Mutating a nanobody against a staphylococcal EIIB domain

The target is the PTS EIIB type-3 domain of the lactose-specific PTS system EIICB component from Staphylococcus epidermidis.

Target sequence: QTNVLVLCAGGGTSGLLANALNKAAEEYEVPVKAAAGGYGAHMDIMKDYQLIILAPQVASNFEDIKQDTDRLGIKLAKTEGAQYIKLTRDGEAALEFVKQQFNN

Starting nanobody, numbered sequentially along the chain: EVQLVESGGGLVQPGGSLRLSCAASGFNLSLSAMSWVRQAPGKGLEWVATIGFLDSDKDYVDSVKGRFTISRDNAKKSLYLQMNSLRAEDTAVYYCAKTHYSTGEIESRGQGTLVTVSS

The two are predicted to dock like this:
Amino acid sequence: QTNVLVLCAGGGTSGLLANALNKAAEEYEVPVKAAAGGYGAHMDIMKDYQLIILAPQVASNFEDIKQDTDRLGIKLAKTEGAQYIKLTRDGEAALEFVKQQFNN
Amino acid sequence: EVQLVESGGGLVQPGGSLRLSCAASGFNLSLSAMSWVRQAPGKGLEWVATIGFLDSDKDYVDSVKGRFTISRDNAKKSLYLQMNSLRAEDTAVYYCAKTHYSTGEIESRGQGTLVTVSS
């Protein structure tokens, strides 16, 4: 199972992508499970995930968190505003985005 | 209308190599669990290999580990089986299959391609 953590600034926008991923994962019967969380609170739970996706509001923290994700072997991705909106509305695209983070 | 079409089978000598291809349409190959299964003359189906959601998530029956490699090219909508160091016991009709992630059961399969390994 591929566990994905979506991080936002705390306003709940990470739930939009997490929900889109979970709904698509159920539809395609793929072993992906997404959770939503706020940046900062992730430090205690991030080891339970294979991929962390930064919502646009916290994308500037990419380099800070990358040190920890590289050390733990966790994939890290950031998103732009327009990209994020597309992913929250197109679950197939969201699953493809998740998969792409594990290529190469 | 899921369609799977295997190709690349043929006659090969022991120790030789062969690459099987499977053209997939009617579903999203990238997001699917895909398998190769084979049927030797007079025998039942044997599972050979599976590729999961992540392309690195591959599994093989013990008898082919180290000799066979499953892969896919999502842009070409194709699944592959690279078969090296072939043996007489690898002789079979090989089928490409779309399989369930949870059970491994076949949802759809193609018509197969014959591989004969003989001197």

The structures and every change in binding described here come from computation, and none has been checked by experiment.

The first round makes S30->T in the nanobody's CDR1. The serine hydrogen bonds to target E96 and K99, and its backbone also bonds to K99. Predicted affinity is essentially unchanged, so the starting design remains the incumbent. Threonine keeps the backbone bond and trades the side-chain bonds for packing against K99, apparently an even exchange.

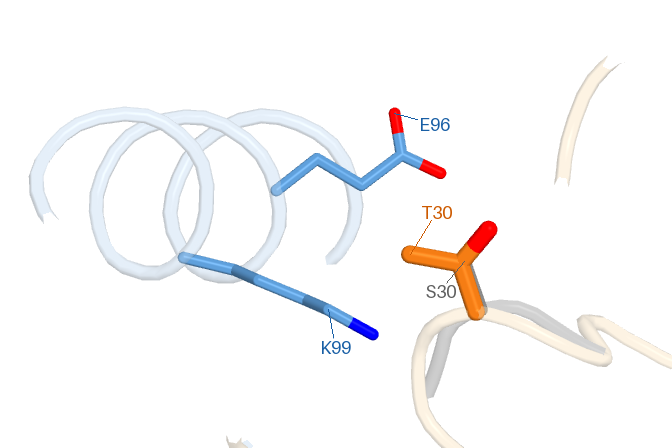
S30->T beside target E96 and K99, with the old side chain in gray, the new one in orange and target residues in blue. Throughout, dashed lines are the polar contacts of just the one model drawn; the description keeps to bonds found in a majority of the models.

Next comes Y101->W in CDR3, where the tyrosine lies against a target loop at E29, V30 and P31. Predicted affinity falls. Tryptophan still touches E29 and P31 and adds a hydrogen bond to the backbone of E29, but it loses V30. The larger ring probably fits the contour of this loop less well.

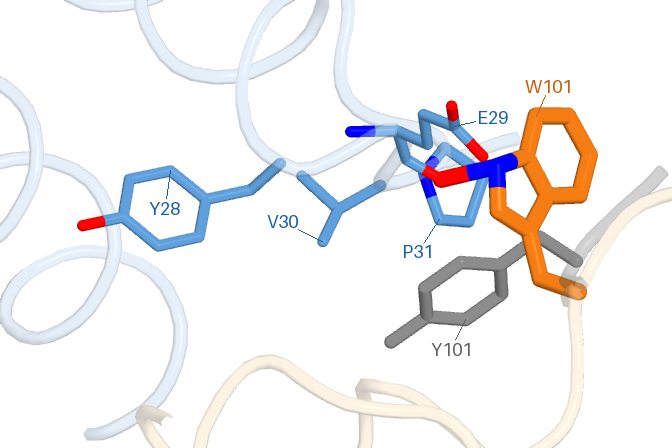
Y101->W with target Y28, E29, V30 and P31.

Round three tries S30->H, again replacing the serine that bonds to target E96 and K99. The result is a predicted loss. Histidine packs against K99 and bonds to it through both backbone and side chain, but lets go of E96. Threonine also gives up E96 at no apparent cost, so these contacts do not explain the difference.

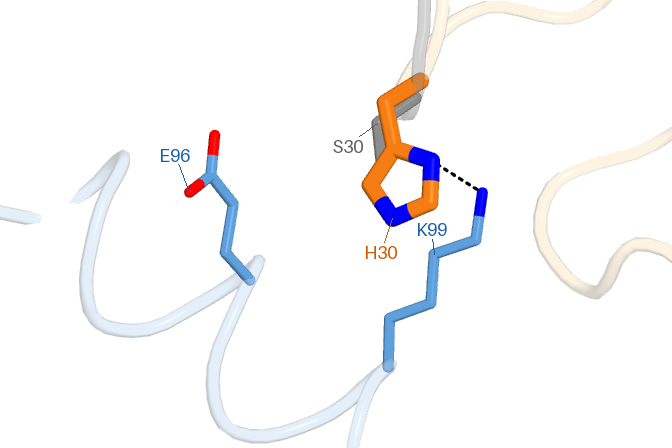
S30->H with target E96 and K99.

One position along, L31->Y replaces a CDR1 leucine that nestles against target Y28, L95 and E96. Predicted binding is far weaker. The mutant cannot be placed on the target with confidence, which leaves no new contacts to interpret. My guess is that a long, rigid ring with a polar tip does not fit the space that leucine occupies.

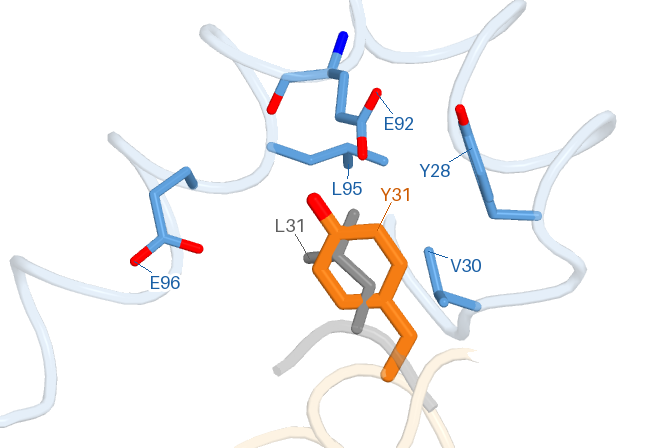
L31->Y among target Y28, V30, E92, L95 and E96.

Round five makes S30->Y, exchanging the small hydrogen-bonding partner of target E96 and K99 for a large aromatic one. Predicted affinity rises, and this design becomes the incumbent. The tyrosine keeps the backbone bond to K99, lies along the target helix against E96, K99 and Q100, and hydrogen bonds to N103 just beyond it. Reach is the likely advantage: the ring can rest on the hydrocarbon stems of those polar side chains while the hydroxyl finds a more distant partner.

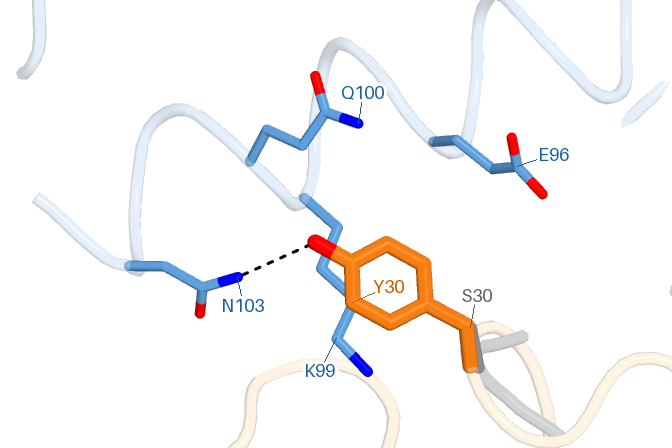
S30->Y alongside target E96, K99, Q100 and N103.

With Y30 now in the binder, F53->R changes CDR2. The phenylalanine contacts target V30, P31, V32, V98 and K99, and its backbone hydrogen bonds to K99. Predicted affinity falls sharply, and no reliable binding arrangement emerges. This patch is largely hydrophobic, so arginine would presumably have to shed water without a compensating partner, while also bringing its positive charge close to that of K99.

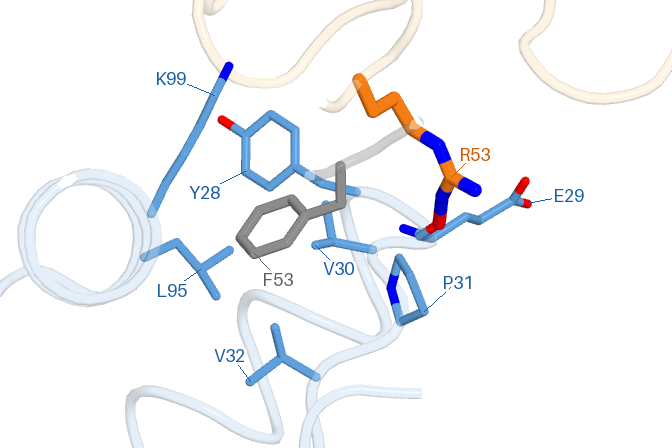
F53->R with target Y28, E29, V30, P31, V32, L95 and K99.

Round seven applies L31->Y to the incumbent carrying Y30, in which the leucine touches target L95 and E96. There is a large predicted loss, and once more the complex cannot be modelled confidently. Getting the same result with serine or tyrosine next door suggests that the trouble is local to binder position 31.

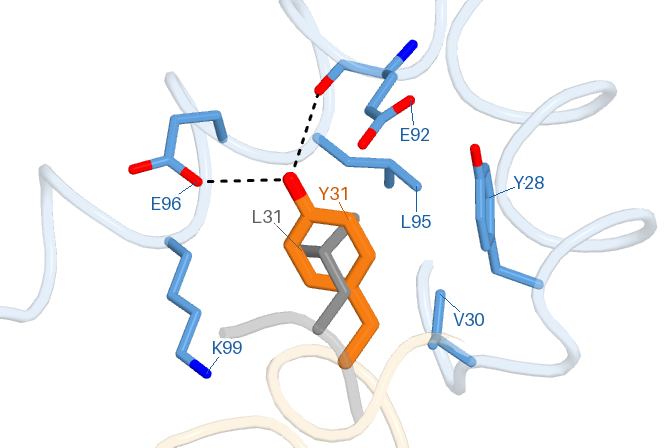
L31->Y with target Y28, V30, E92, L95, E96 and K99.

Y30->L then replaces the binder tyrosine that rests on target E96, K99 and Q100 and bonds to N103. Predicted binding is weaker. Leucine retains only the backbone bond to K99. Hydrophobic bulk alone seems insufficient here, since leucine lacks the length, flat face and hydroxyl of tyrosine.

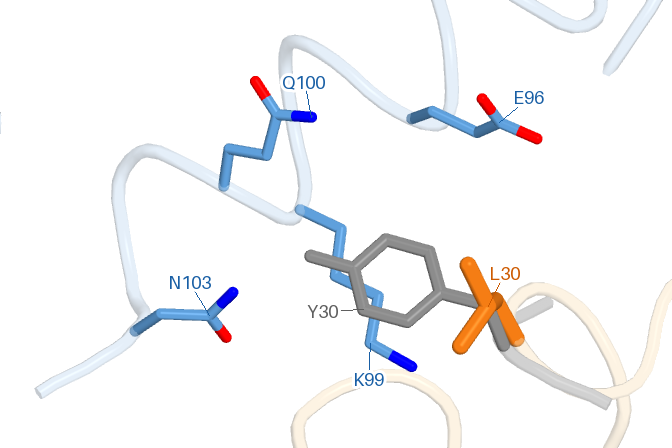
Y30->L beside target E96, K99, Q100 and N103.

In round nine, Y30->G removes that same side chain from its place against target E96, K99, Q100 and N103. Predicted affinity is lower, so the tyrosine stays. Again only the backbone bond to K99 survives. That bond persists with every residue tried at this position, which suggests that tyrosine owes its advantage to its side-chain contacts.

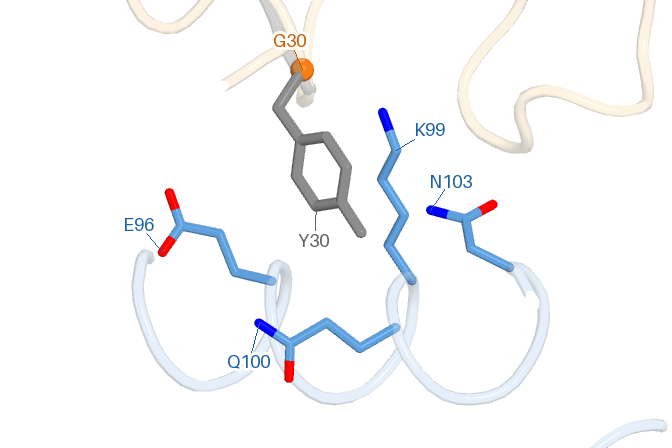
Y30->G beside target E96, K99, Q100 and N103.

Still in CDR1, N28->K replaces an asparagine that hydrogen bonds to target E92 and E96. Predicted affinity is much lower. The lysine forms a salt bridge with E92 and packs against it and target Y28, but the bond to E96 is gone. Binder Y30 also loses its packing on K99 and Q100 and its bond to N103. Accommodating the longer side chain probably shifts CDR1 on the helix, costing more than the new charge pair returns.

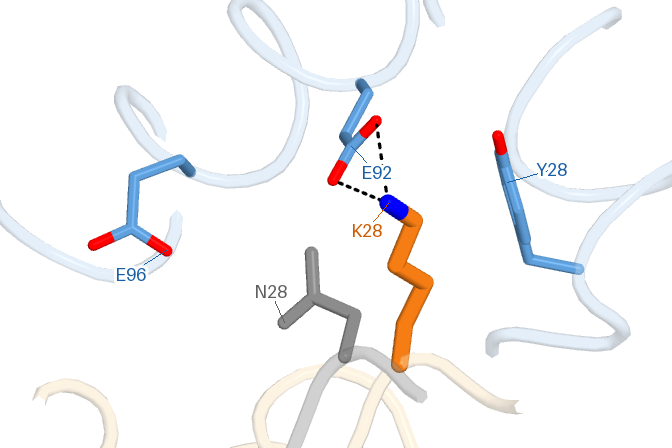
N28->K with target Y28, E92 and E96.

Round eleven makes G104->Y at a CDR3 glycine that has no consistent contact with the target. Predicted binding is stronger, and Y104 joins Y30 in the incumbent. The tyrosine makes no lasting contact either, so the interface offers no direct explanation. Replacing a flexible glycine might steady the loop, but that is conjecture.

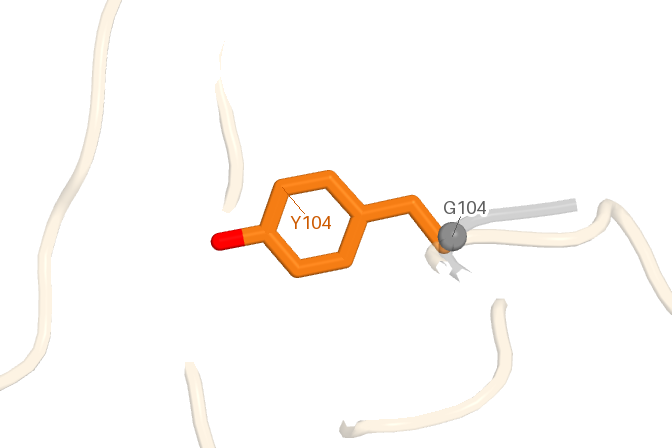
G104->Y, with no target residue near enough to be shown.

Nearby, S102->T alters another CDR3 residue without a regular partner on the target. This gives a predicted loss, and the serine is kept. Threonine likewise finds no stable partner, leaving the result unexplained by contacts. Its branched side chain could favor a different loop shape.

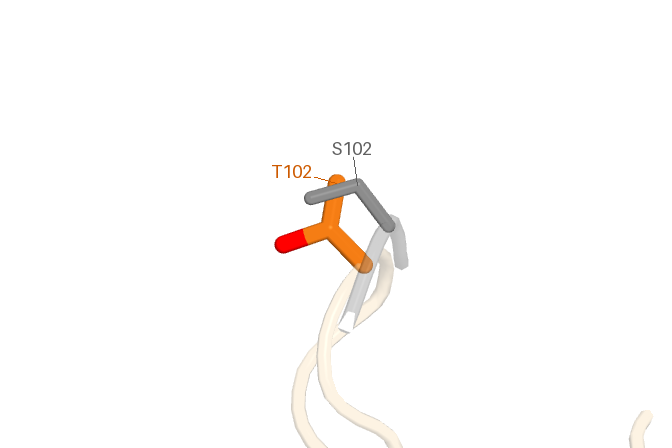
S102->T, with no target residue within drawing distance.

Round thirteen reverses a charge in CDR3 with E107->R. The glutamate sits close to target E29, which is also negative. Predicted affinity is higher, and the incumbent now carries Y30, Y104 and R107. The arginine forms a salt bridge with E29. The simplest reading is that a repulsion has become an attraction, although this mutation cannot separate the value of removing the acid from that of adding the base.

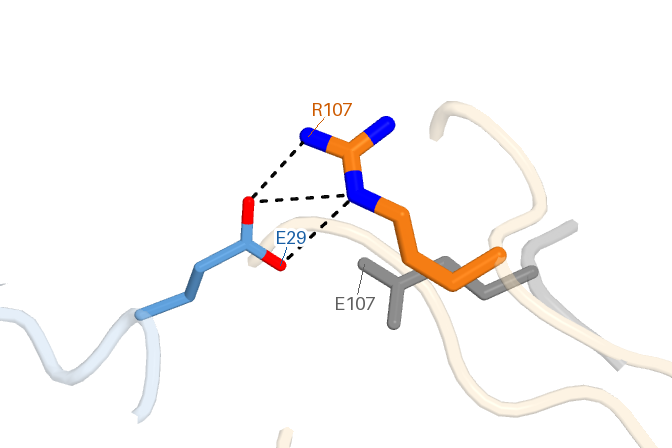
E107->R next to target E29.

Y101->I puts a branched aliphatic residue in place of the binder tyrosine that covers target E29, V30 and P31. Predicted affinity falls. Of those residues, isoleucine reaches only P31. Elsewhere, binder L31 picks up target Y28 while binder F53 loses target V98. The shorter side chain seems to cover too little of the loop, and the nanobody may settle differently as a result.

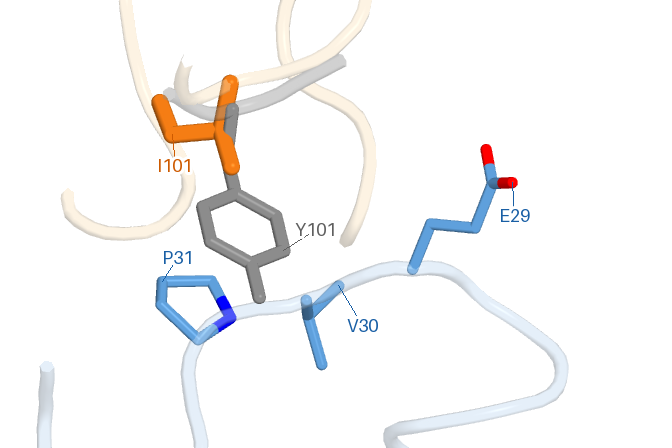
Y101->I with target E29, V30 and P31.

Round fifteen tries Y101->R on the same tyrosine, lying across target E29, V30 and P31. Predicted binding is weaker. Arginine packs against the same residues and adds a hydrogen bond to the backbone of E29, though no salt bridge. The contacts alone do not account for the loss. Perhaps a flexible chain matches this surface less closely than the tyrosine ring does.

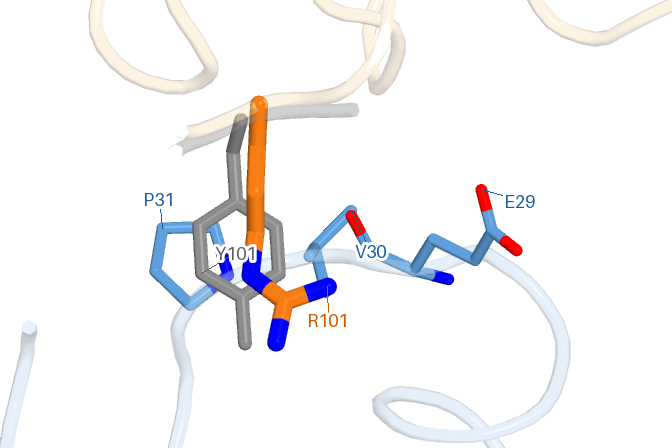
Y101->R with target E29, V30 and P31.

Back in CDR2, F53->I swaps one hydrophobic residue for another where the phenylalanine meets target V30, P31, V32, V98 and K99. The predicted loss is large. Isoleucine keeps V30, P31 and the backbone bond to K99, but no longer packs against V32, V98 or K99, and binder Y101 loses target V30. Taken with the arginine result, this suggests that the site needs a nonpolar side chain large enough to span from the target's loop to its helix.

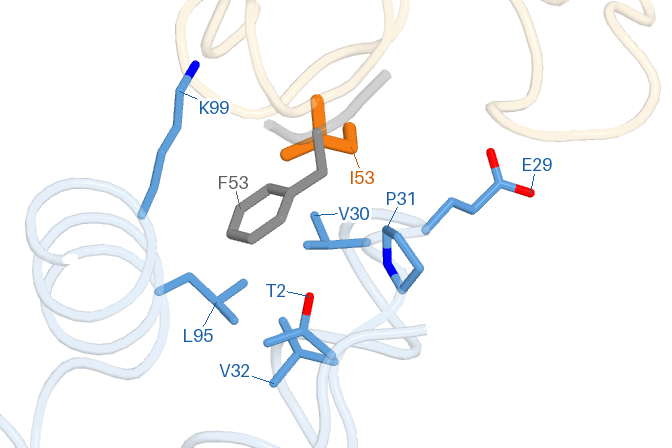
F53->I among target T2, E29, V30, P31, V32, L95 and K99.

Round seventeen makes Y101->K, replacing the ring that rests on target E29, V30 and P31 with a flexible, positively charged chain. Predicted affinity is lower, and the incumbent stands. Lysine holds no steady contact with the target, even with acidic E29 nearby. Since tryptophan, isoleucine and arginine also fall short, the particular size and shape of tyrosine probably matter more here than complementary charge.

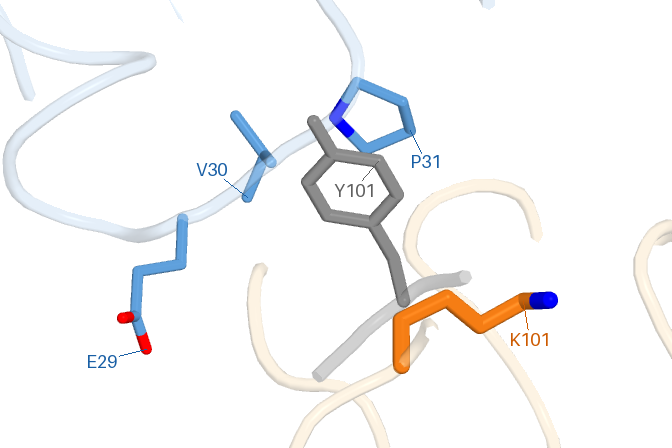
Y101->K with target E29, V30 and P31.

The best design overall is S30->Y + G104->Y + E107->R. Its predicted binding is far stronger than that of the starting nanobody, and its interface is modelled with confidence.

Final sequence: EVQLVESGGGLVQPGGSLRLSCAASGFNLYLSAMSWVRQAPGKGLEWVATIGFLDSDKDYVDSVKGRFTISRDNAKKSLYLQMNSLRAEDTAVYYCAKTHYSTYEIRSRGQGTLVTVSS

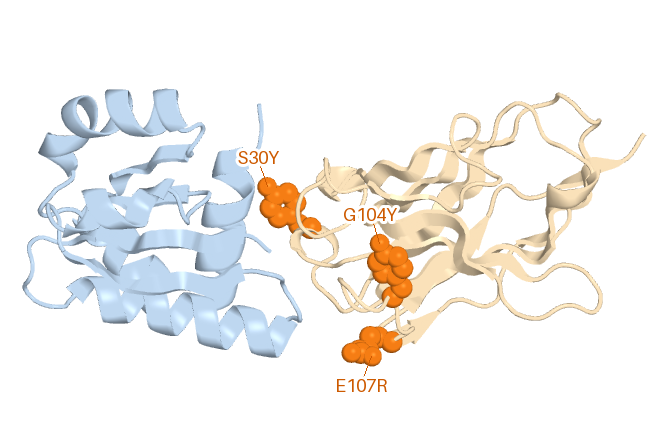
The whole final complex, with the target in pale blue, the binder in pale orange and the side chains from S30->Y + G104->Y + E107->R as orange spheres.

The predictions favor a binder that grips both the target's E29 to V32 stretch and its helix from E92 to F102. Binder F53 bridges the two with its aromatic ring, L31 supplies compact hydrophobic packing against target L95 and E96, and Y101 covers the target loop better than any replacement tried. At binder position 30, the preferred residue is tyrosine, long enough to lie along the helix and bond to target N103.

Around this packing, the predictions favor asparagine at binder position 28, bonding to target E92 and E96, and a positive side chain at 107, facing target E29. They also prefer tyrosine to glycine at binder position 104 and serine to threonine at 102, for reasons the contacts do not reveal. Binder L54 rests on target K99 and F102, and binder D55 forms a salt bridge with K99, but neither is varied here.

The mutations to avoid most, given their large predicted losses, are arginine or isoleucine at binder position 53, tyrosine at 31 and lysine at 28. A nearby acid on the target is not reason enough to add a positive charge: the predictions reward one where it replaces a repelling glutamate, and penalize it where it displaces a well-seated ring or established hydrogen bonds.